Designing a minibinder against a lamin tail-like protein

The target was a lamin tail-like protein from Dyadobacter, possibly a single domain of it. The site was a patch of strands and adjoining loops, and the binder was a minibinder of 68 residues.

Target sequence: MKKRLSVLGAVLLSLFLFSYSCQDHQVPGEPPLLSTHELFYDSINGKCSFTTELEVLNIGTIPVTEYGVVFSAVGGGDGPFTDTPMVETHSKVIFDMPFSTGVKTKVGPQICTNNNYYRAYAILSNGTVVYAQTLHFTNL

Starting binder: QRFELQLGDNRVLSEEDYQEFMRDYREYQRQYGNSIQDFFQEQGQRYKQRFAERYGPITSLRLRIRQQ

Structure prediction before any mutation:
């Protein structure tokens, strides 16, 4: 009598535990984390030809399909001048794959103007765009 | 706008070598009125070779555009 109730309780508890254990939670994807680094002029660059630098701090869990740095320049002709340049409307320097942690550099862009905003970006496989902090460049 | 002179590969330039470069730039600017980029374009390879003699082979000499 008591043994059958204990066996029934253990079976019911086991079924509950299996059901609970079989319920997978979908973990929301984690976006990447980037940082915008200051531009530099290399001794081998031509006039106004800068080297762009960014850092990938964390690659996240959502695949990145494109990454780089986006620019807004006074009189640039691409979208309005803004401290929040957008990949949809402004000029980009597109970095090479793969998207991996570390400091990355790419020669470009050519900047002959004295007032520029720029920030690192990543375009995710889900269509979301992630931006890092904006930096400002004045006076050449 | 601030500038910083850097060796490639994150090696540190001595204060003395930085001030040597900056003194020469200030004299160039006084004489010609030109930008630090113009100075660096004209003289950067000379300084790269000079610093390579002091620090060993270097891949580049970089002028970093610093935020205020």
């Amino acid at each position: 009598m008591k043994k059958r109730l204990s066996v029934l309780g253990a079976v019911l508890l086991s079924l509950f535990l299996f059901s609970y254990s079989c319920q997978d939670h979908q973990v929301p994807g984690e976006p990447p984390l980037l940082s915008t680094h200051e531009l530099f002029y290399d001794s081998i660059n031509g006039k106004c030809s800068f080297t762009t630098e960014l850092e990938v701090l964390n690659i996240g869990t959502i695949p990145v399909t494109e990454y780089g740095v986006v620019f807004s320049a006074v009189g640039g002709g691409d979208g309005p001048f803004t401290d929040t340049p957008m990949v949809e409307t402004h000029s980009k320097v597109i970095f090479d794959m793969p998207f991996s942690t570390g400091v990355k550099t790419k020669v470009g862009p050519q900047i002959c103007t004295n007032n520029n905003y720029y920030r690192a970006y990543a375009i995710l496989s889900n269509g979301t765009v992630v931006y890092a902090q904006t930096l400002h460049f004045t006076n050449l | 706008q601030r500038f910083e002179l850097q060796l490639g590969d994150n090696r540190v330039l001595s204060e003395e070598d930085y001030q040597e470069f900056m003194r020469d730039y200030r004299e160039y600017q006084r004489q010609y009125g030109n930008s630090i980029q113009d100075f660096f374009q004209e003289q950067g390879q000379r300084y790269k070779q000079r610093f390579a003699e002091r620090y060993g082979p270097i891949t580049s000499l970089r002028l970093r555009i610093r935020q205020q």

Every structure and binding effect here was a computed estimate that would need experimental confirmation. Each trial mutated the best design so far, the baseline, and was compared with it.

At the start, the binder's second strand paired with the target's backbone at Leu39, Tyr41 and Ser43. Its second helix lay against target residues 41 to 47, and both ends of its chain reached the target strand running from Leu135 to Thr138.

The first trial changed Gly44 to Ala and Arg64 to Glu. Gly44, in the second helix, grazed target Ser43. Arg64, on the pairing strand, hydrogen-bonded to the backbone of target Glu38, lay against that residue and Phe40, and formed a salt bridge with Glu53. If these mutations were introduced, predicted binding weakened sharply. No reliable pose emerged. A negative charge between two target glutamates seemed the likelier cause, though the mutations were not separated here.

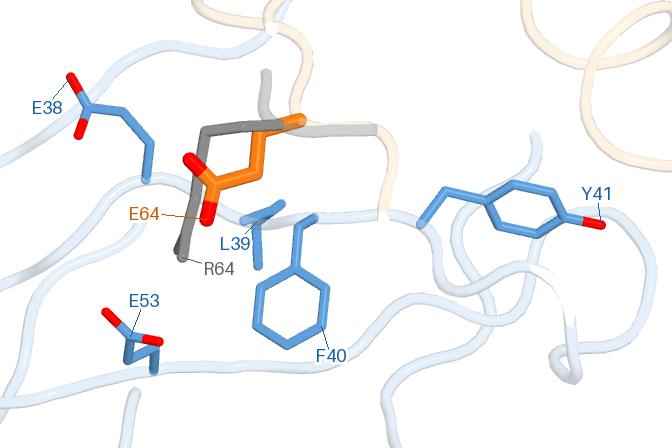
Arg64 to Glu laid onto the baseline pose near target Glu38, Phe40 and Glu53, with the old side chain gray, the new one orange and the target blue. The close-ups each come from a single predicted structure, whose polar contacts are dashed; the description keeps to bonds found in a majority of the models.

Next came Leu63 to Trp and Ile65 to Lys. Both strand residues paired with the target's backbone, and Ile65 also nestled against target Leu39, Phe50 and Phe137. Introduce these, and what you got was a decline in predicted binding. The pose shifted. Trp63 kept its pairing and reached target Tyr41, Phe137 and Asn139, but Lys65 turned to Glu38 and His136, and binder Gln1 and Ser60 lost hydrogen bonds. A charged side chain probably suited that hydrophobic patch poorly, although the bulky tryptophan may have contributed.

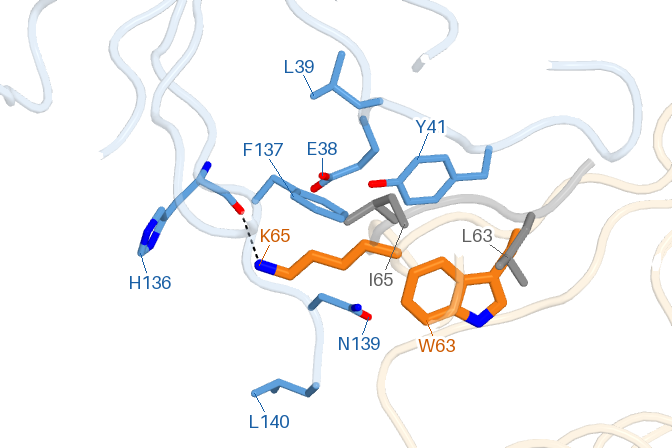
Leu63 to Trp and Ile65 to Lys, with target Glu38, Leu39, Tyr41, His136 and Phe137.

Loop residue Ser35 brushed target Leu140, while Leu61 paired with the backbone of target Ser43. Ser35 to Tyr and Leu61 to Ser, when placed in the baseline, shifted predicted binding very unfavorably. The complex could not be modelled with confidence. Serine can make the same backbone bonds, so leucine may have been supporting the binder's own fold, or tyrosine may have crowded the loop.

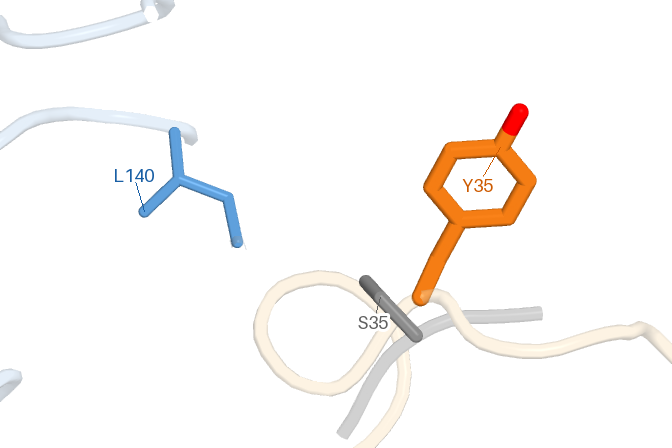
Ser35 to Tyr laid onto the baseline pose beside target Leu140.

The fourth trial combined Asp38 to Ser, at a helix position just touching target Lys47, with Arg64 to Gln, at the salt bridge to target Glu53. If both went in, computed binding fell steeply. The binder's placement became uncertain. Glutamine is neutral, so simply losing arginine's charge and reach might have been enough, though Ser38 could have shared the blame.

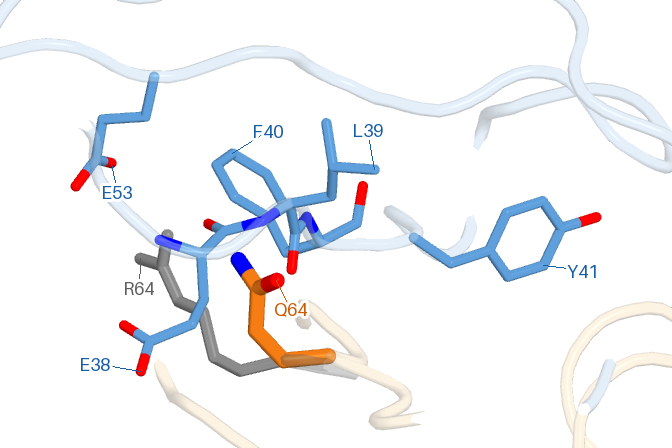
Arg64 to Gln laid onto the baseline pose near target Glu38, Phe40 and Glu53.

Then came Leu61 to Met, at the pairing with target Ser43, and Gln67 to His. Gln67, in the binder's tail, rested on target Glu38 and Leu135 and hydrogen-bonded to the backbone of His136. This pair brought a large decline in predicted binding. There was no dependable pose to inspect. A rigid histidine might have missed the bond that flexible glutamine reached, but methionine's part was unresolved.

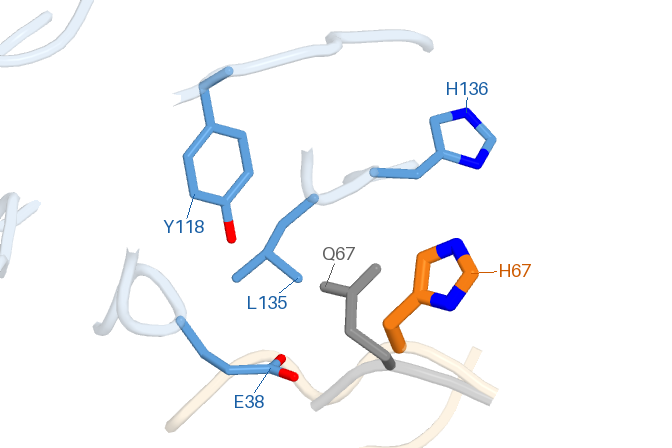
Gln67 to His, with target Glu38, Tyr118, Leu135 and His136.

In the second helix, binder Asp38 skimmed target Lys47, and binder Phe40 covered target Tyr41, Asp42 and Ser43. Asp38 to Asn and Phe40 to Lys, placed in the baseline, moved predicted binding far in the unfavorable direction. No convincing complex formed in the model. Losing the broad aromatic face was the more plausible cause, since a thin, charged lysine would replace it poorly.

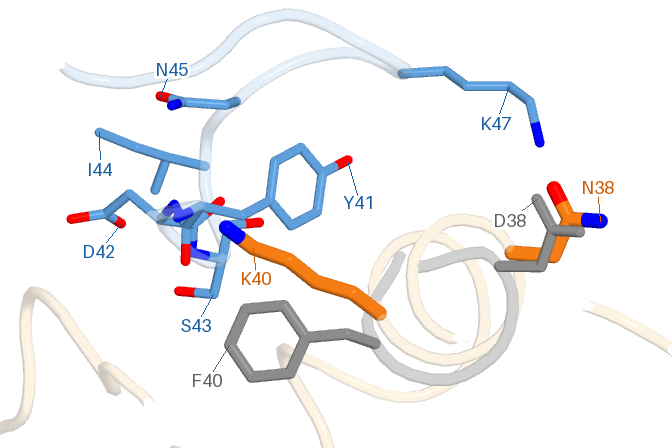
Phe40 to Lys and Asp38 to Asn laid onto the baseline pose near target Tyr41, Asp42, Ser43 and Lys47.

The seventh trial changed Leu13 to Val, in a loop without steady target contact, and Asp38 to Glu, at the fringe near target Lys47. If these were introduced, predicted binding improved, and both joined the baseline. Neither new residue touched the target consistently, so the contacts did not explain the gain.

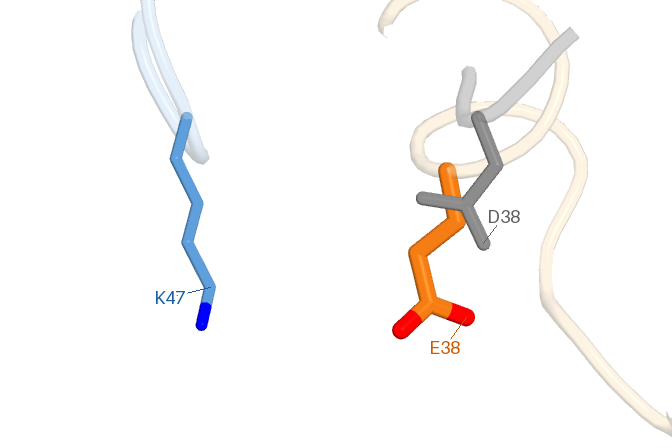
Asp38 to Glu, with target Lys47.

Tyr25, in the first helix, had no lasting target contact, while Arg66, just past the strand, lay against target Glu38 in a salt bridge. Introduce Tyr25 to Asn and Arg66 to Lys, and you got better computed binding. Both were carried forward. Lys66 made the same contacts and Asn25 stayed off the interface. The shorter positive side chain may have fitted better, but neither mutation could be credited alone.

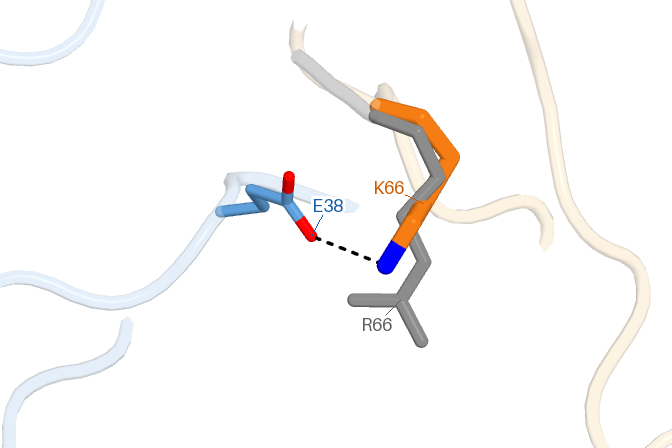
Arg66 to Lys, with target Glu38.

Next, Lys66 to Glu altered that same bridge to target Glu38. Placed alone in the baseline, it shifted predicted binding strongly for the worse. Glu66 hardly reached its former partner, and binder Ile65 lost contact with target Leu140, although Gln1 gained a hydrogen bond to target Thr138. Most likely, attraction had become repulsion between two carboxylates.

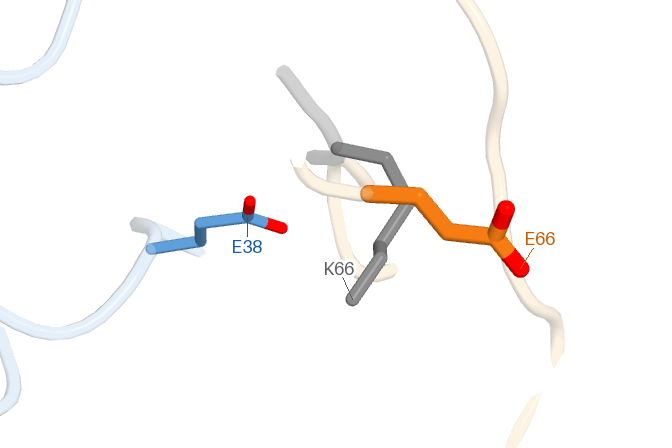
Lys66 to Glu, with target Glu38.

The tenth trial made Arg62 to Thr and Leu63 to Ala. Arg62 lay on target Phe40, and Leu63 both paired with and leaned on target Tyr41. If these were introduced, modelled binding became much weaker. The pose was no longer trustworthy. Shortening both side chains presumably removed packing that held the paired strands together.

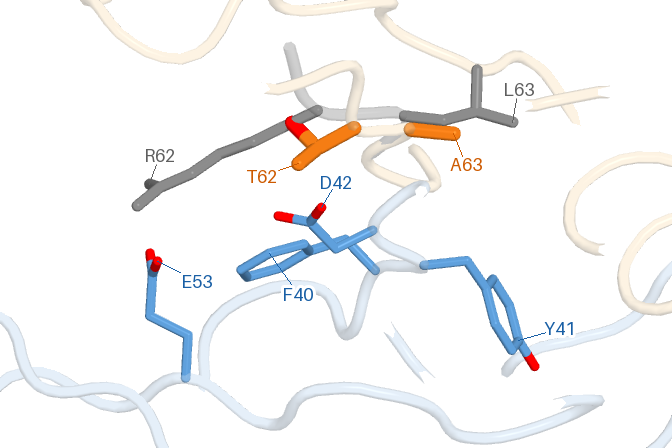
Arg62 to Thr and Leu63 to Ala, with target Phe40, Tyr41, Asp42 and Glu53.

Arg64 to Lys revisited the residue linking the backbone of target Glu38 with Glu53. Introduce it, and the result was a decline in predicted binding. Lys64 still rested on target Glu38 and Phe40, but lost both the hydrogen bond and the salt bridge. Positive charge alone was apparently insufficient, because arginine's longer, forked end could serve both partners at once.

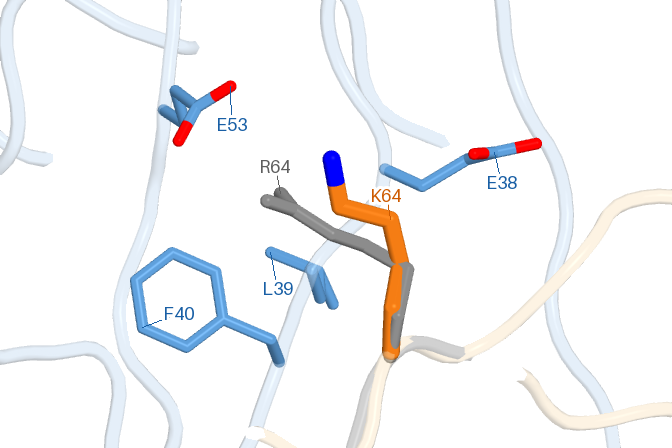
Arg64 to Lys, with target Glu38, Phe40 and Glu53.

Gln67 was by now hydrogen-bonded to target Glu38 as well as His136, and still touched Leu135. Gln67 to Ile, placed in the baseline, shifted predicted binding very unfavorably. Of those contacts, only Leu135 remained. Binder Ile65 also left target Leu140, while Gln1 gained a bond to target Thr138. This position seemed to need a flexible polar side chain, which would fit the histidine result too.

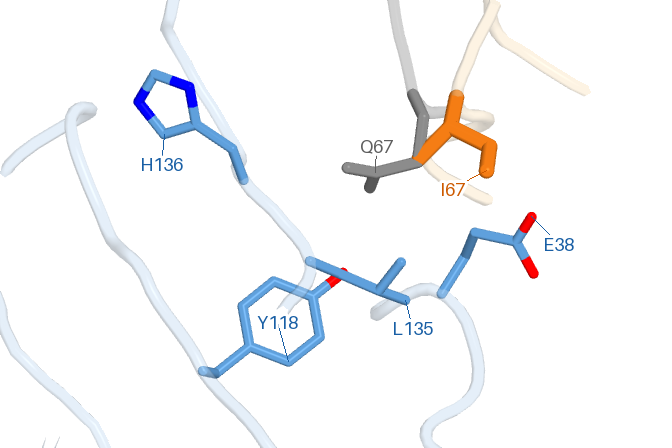
Gln67 to Ile, with target Glu38, Leu135 and His136.

The next trial paired Gln1 to Arg with Arg62 to Glu. Gln1 bonded to the backbone of target Thr138 and touched Asn139, and Arg62 lay across target Phe40. If both were introduced, predicted binding dropped heavily. No pose could be assigned with confidence. Glu62 would have put negative charge near target Asp42, a plausible penalty, though Arg1 might also have disturbed the chain's end.

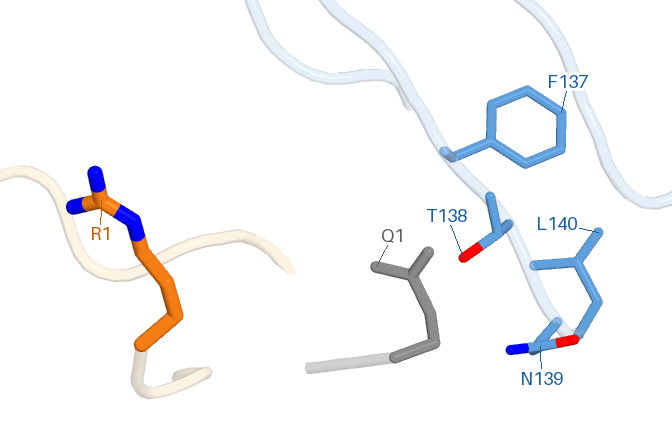
Gln1 to Arg laid onto the baseline pose near target Phe137, Thr138 and Asn139.

Gly44 to Ala then returned on its own, at the helix position grazing target Ser43. Introduce it, and you got an improvement in predicted binding, making this the new baseline. Ala44 settled against Ser43, and binder Gln41 gained a hydrogen bond to the backbone of target Gly46. The methyl group probably filled a small gap and steadied the helix. That pointed further toward Glu64 as the problem in the first trial.

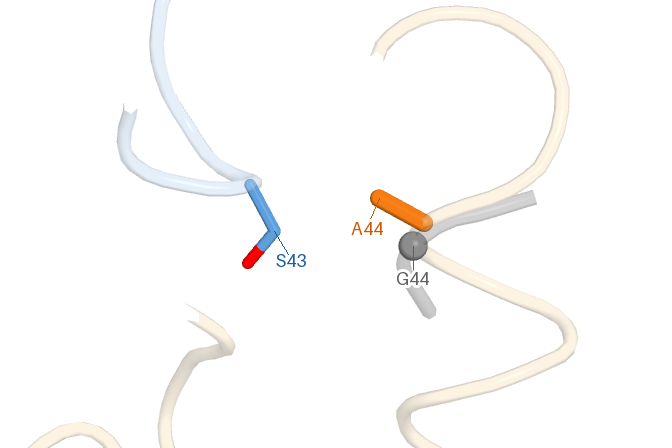
Gly44 to Ala, with target Ser43.

Ser35 lightly touched target Leu140, while Ile65 paired with target Leu39 and sat among Tyr41, Phe50, Phe137 and Leu140. Ser35 to Ala and Ile65 to Tyr, placed in the baseline, made computed binding far worse. The model offered no firm pose. Tyrosine was plausibly too large and too polar at its tip for that pocket, although alanine's effect was not isolated.

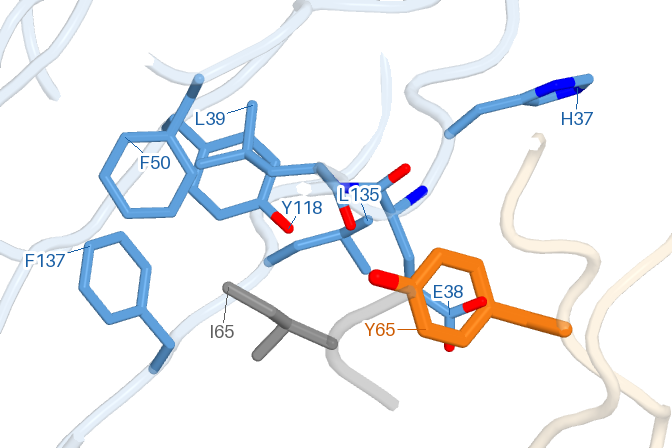
Ile65 to Tyr laid onto the baseline pose near target Leu39, Phe50 and Phe137.

Then came Ile36 to Val, at a helix position just reaching target Leu140, and Lys66 to Arg, at the bridge to target Glu38. If these were introduced, predicted binding weakened. Arg66 kept the bridge and Val36 rested on Leu140, but binder Ile65 lost that leucine and Gln41 lost its bond to target Gly46. This agreed with a preference for lysine at 66, without proving it.

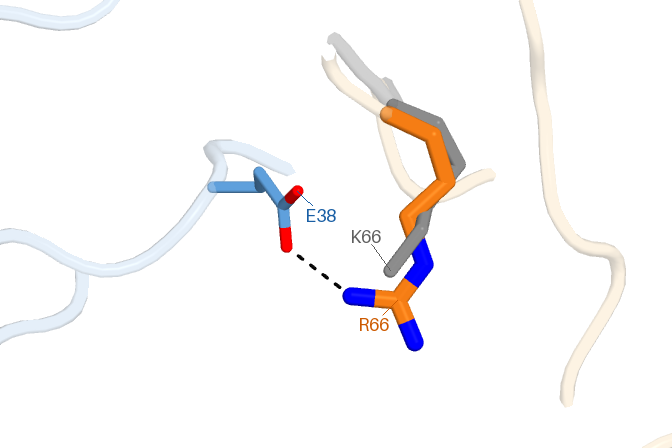
Lys66 to Arg, with target Glu38.

Lys48, further along the helix, only skirted target Ser43. Introduce Lys48 to Ser, and you got essentially no shift in predicted binding, so the baseline stayed. Ser48 was equally peripheral, and binder Gln37 picked up target Cys48. The side chain at binder position 48 apparently mattered little.

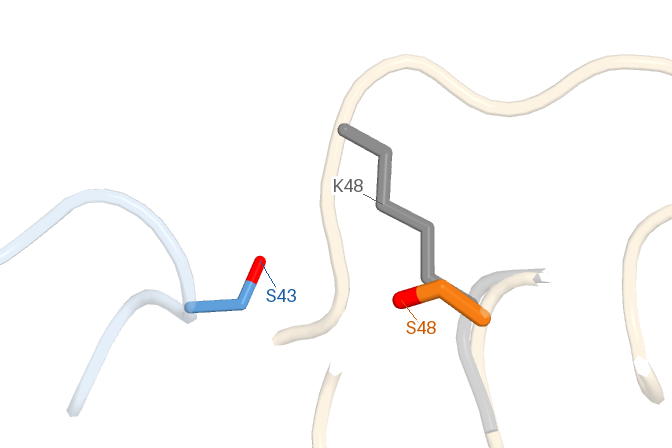
Lys48 to Ser, with target Ser43.

Binder Glu38 had no steady target contact, while Gln41 bonded to the backbone of target Gly46 and touched Lys47. Glu38 to Asn and Gln41 to Tyr, placed in the baseline, shifted predicted binding favorably, and both were kept. Asn38 hydrogen-bonded to Lys47, Tyr41 kept the Gly46 bond while covering both loop residues, and binder Gln37 reached target Cys48. A better grip on this loop seemingly outweighed lost packing at binder Ala44, Leu63 and Ile65, though the credit could not be divided.

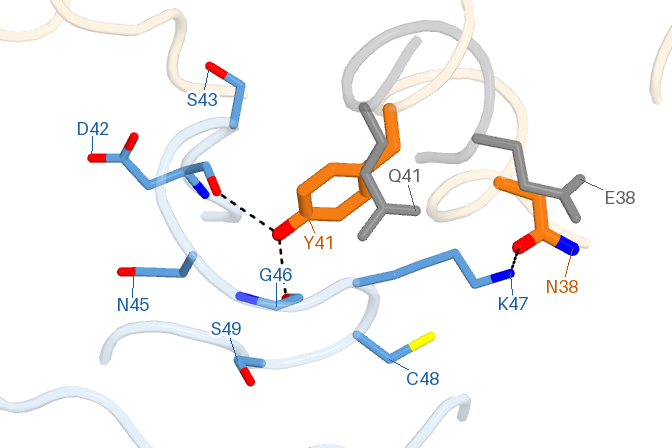
Glu38 to Asn and Gln41 to Tyr, with target Gly46, Lys47 and Cys48.

That design was the best overall, with a confidently modelled interface and far better predicted binding than the start. It carried Leu13 to Val, Tyr25 to Asn, Asp38 to Asn, Gln41 to Tyr, Gly44 to Ala and Arg66 to Lys.

Final binder: QRFELQLGDNRVVSEEDYQEFMRDNREYQRQYGNSIQNFFYEQAQRYKQRFAERYGPITSLRLRIKQQ

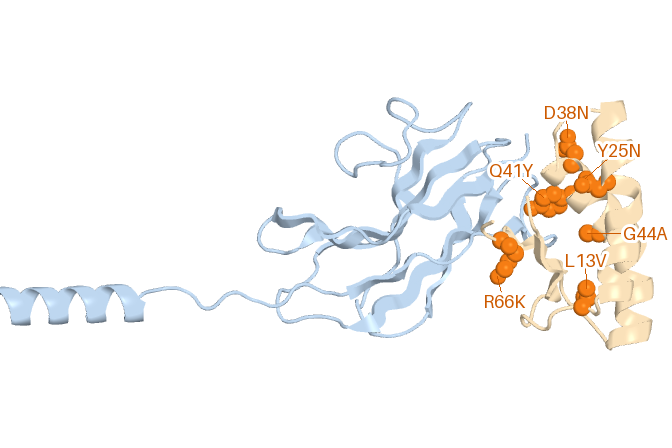
The whole final complex, with the target pale blue, the binder pale orange and side chains differing from the start as orange spheres.

For this target, the predictions favored a binder strand paired along target residues 39 to 43, with positive side chains facing the acidic surface: Arg64 for target Glu38 and Glu53, Lys66 for Glu38 and, less certainly, Arg62 for Asp42. They favored a flexible polar Gln67 at the backbone of target His136 and, judging from paired mutations, a compact hydrophobic Ile65 against target Leu39 and Phe137, with leucines kept at binder positions 61 and 63. On the helix, they favored aromatic Phe40, small Ala44, and the Asn38 and Tyr41 pair against target Gly46 and Lys47. They argued against acids at binder positions 62, 64 and 66, shorter replacements for Arg64, charge or bulk at 65, and a hydrophobic residue at 67.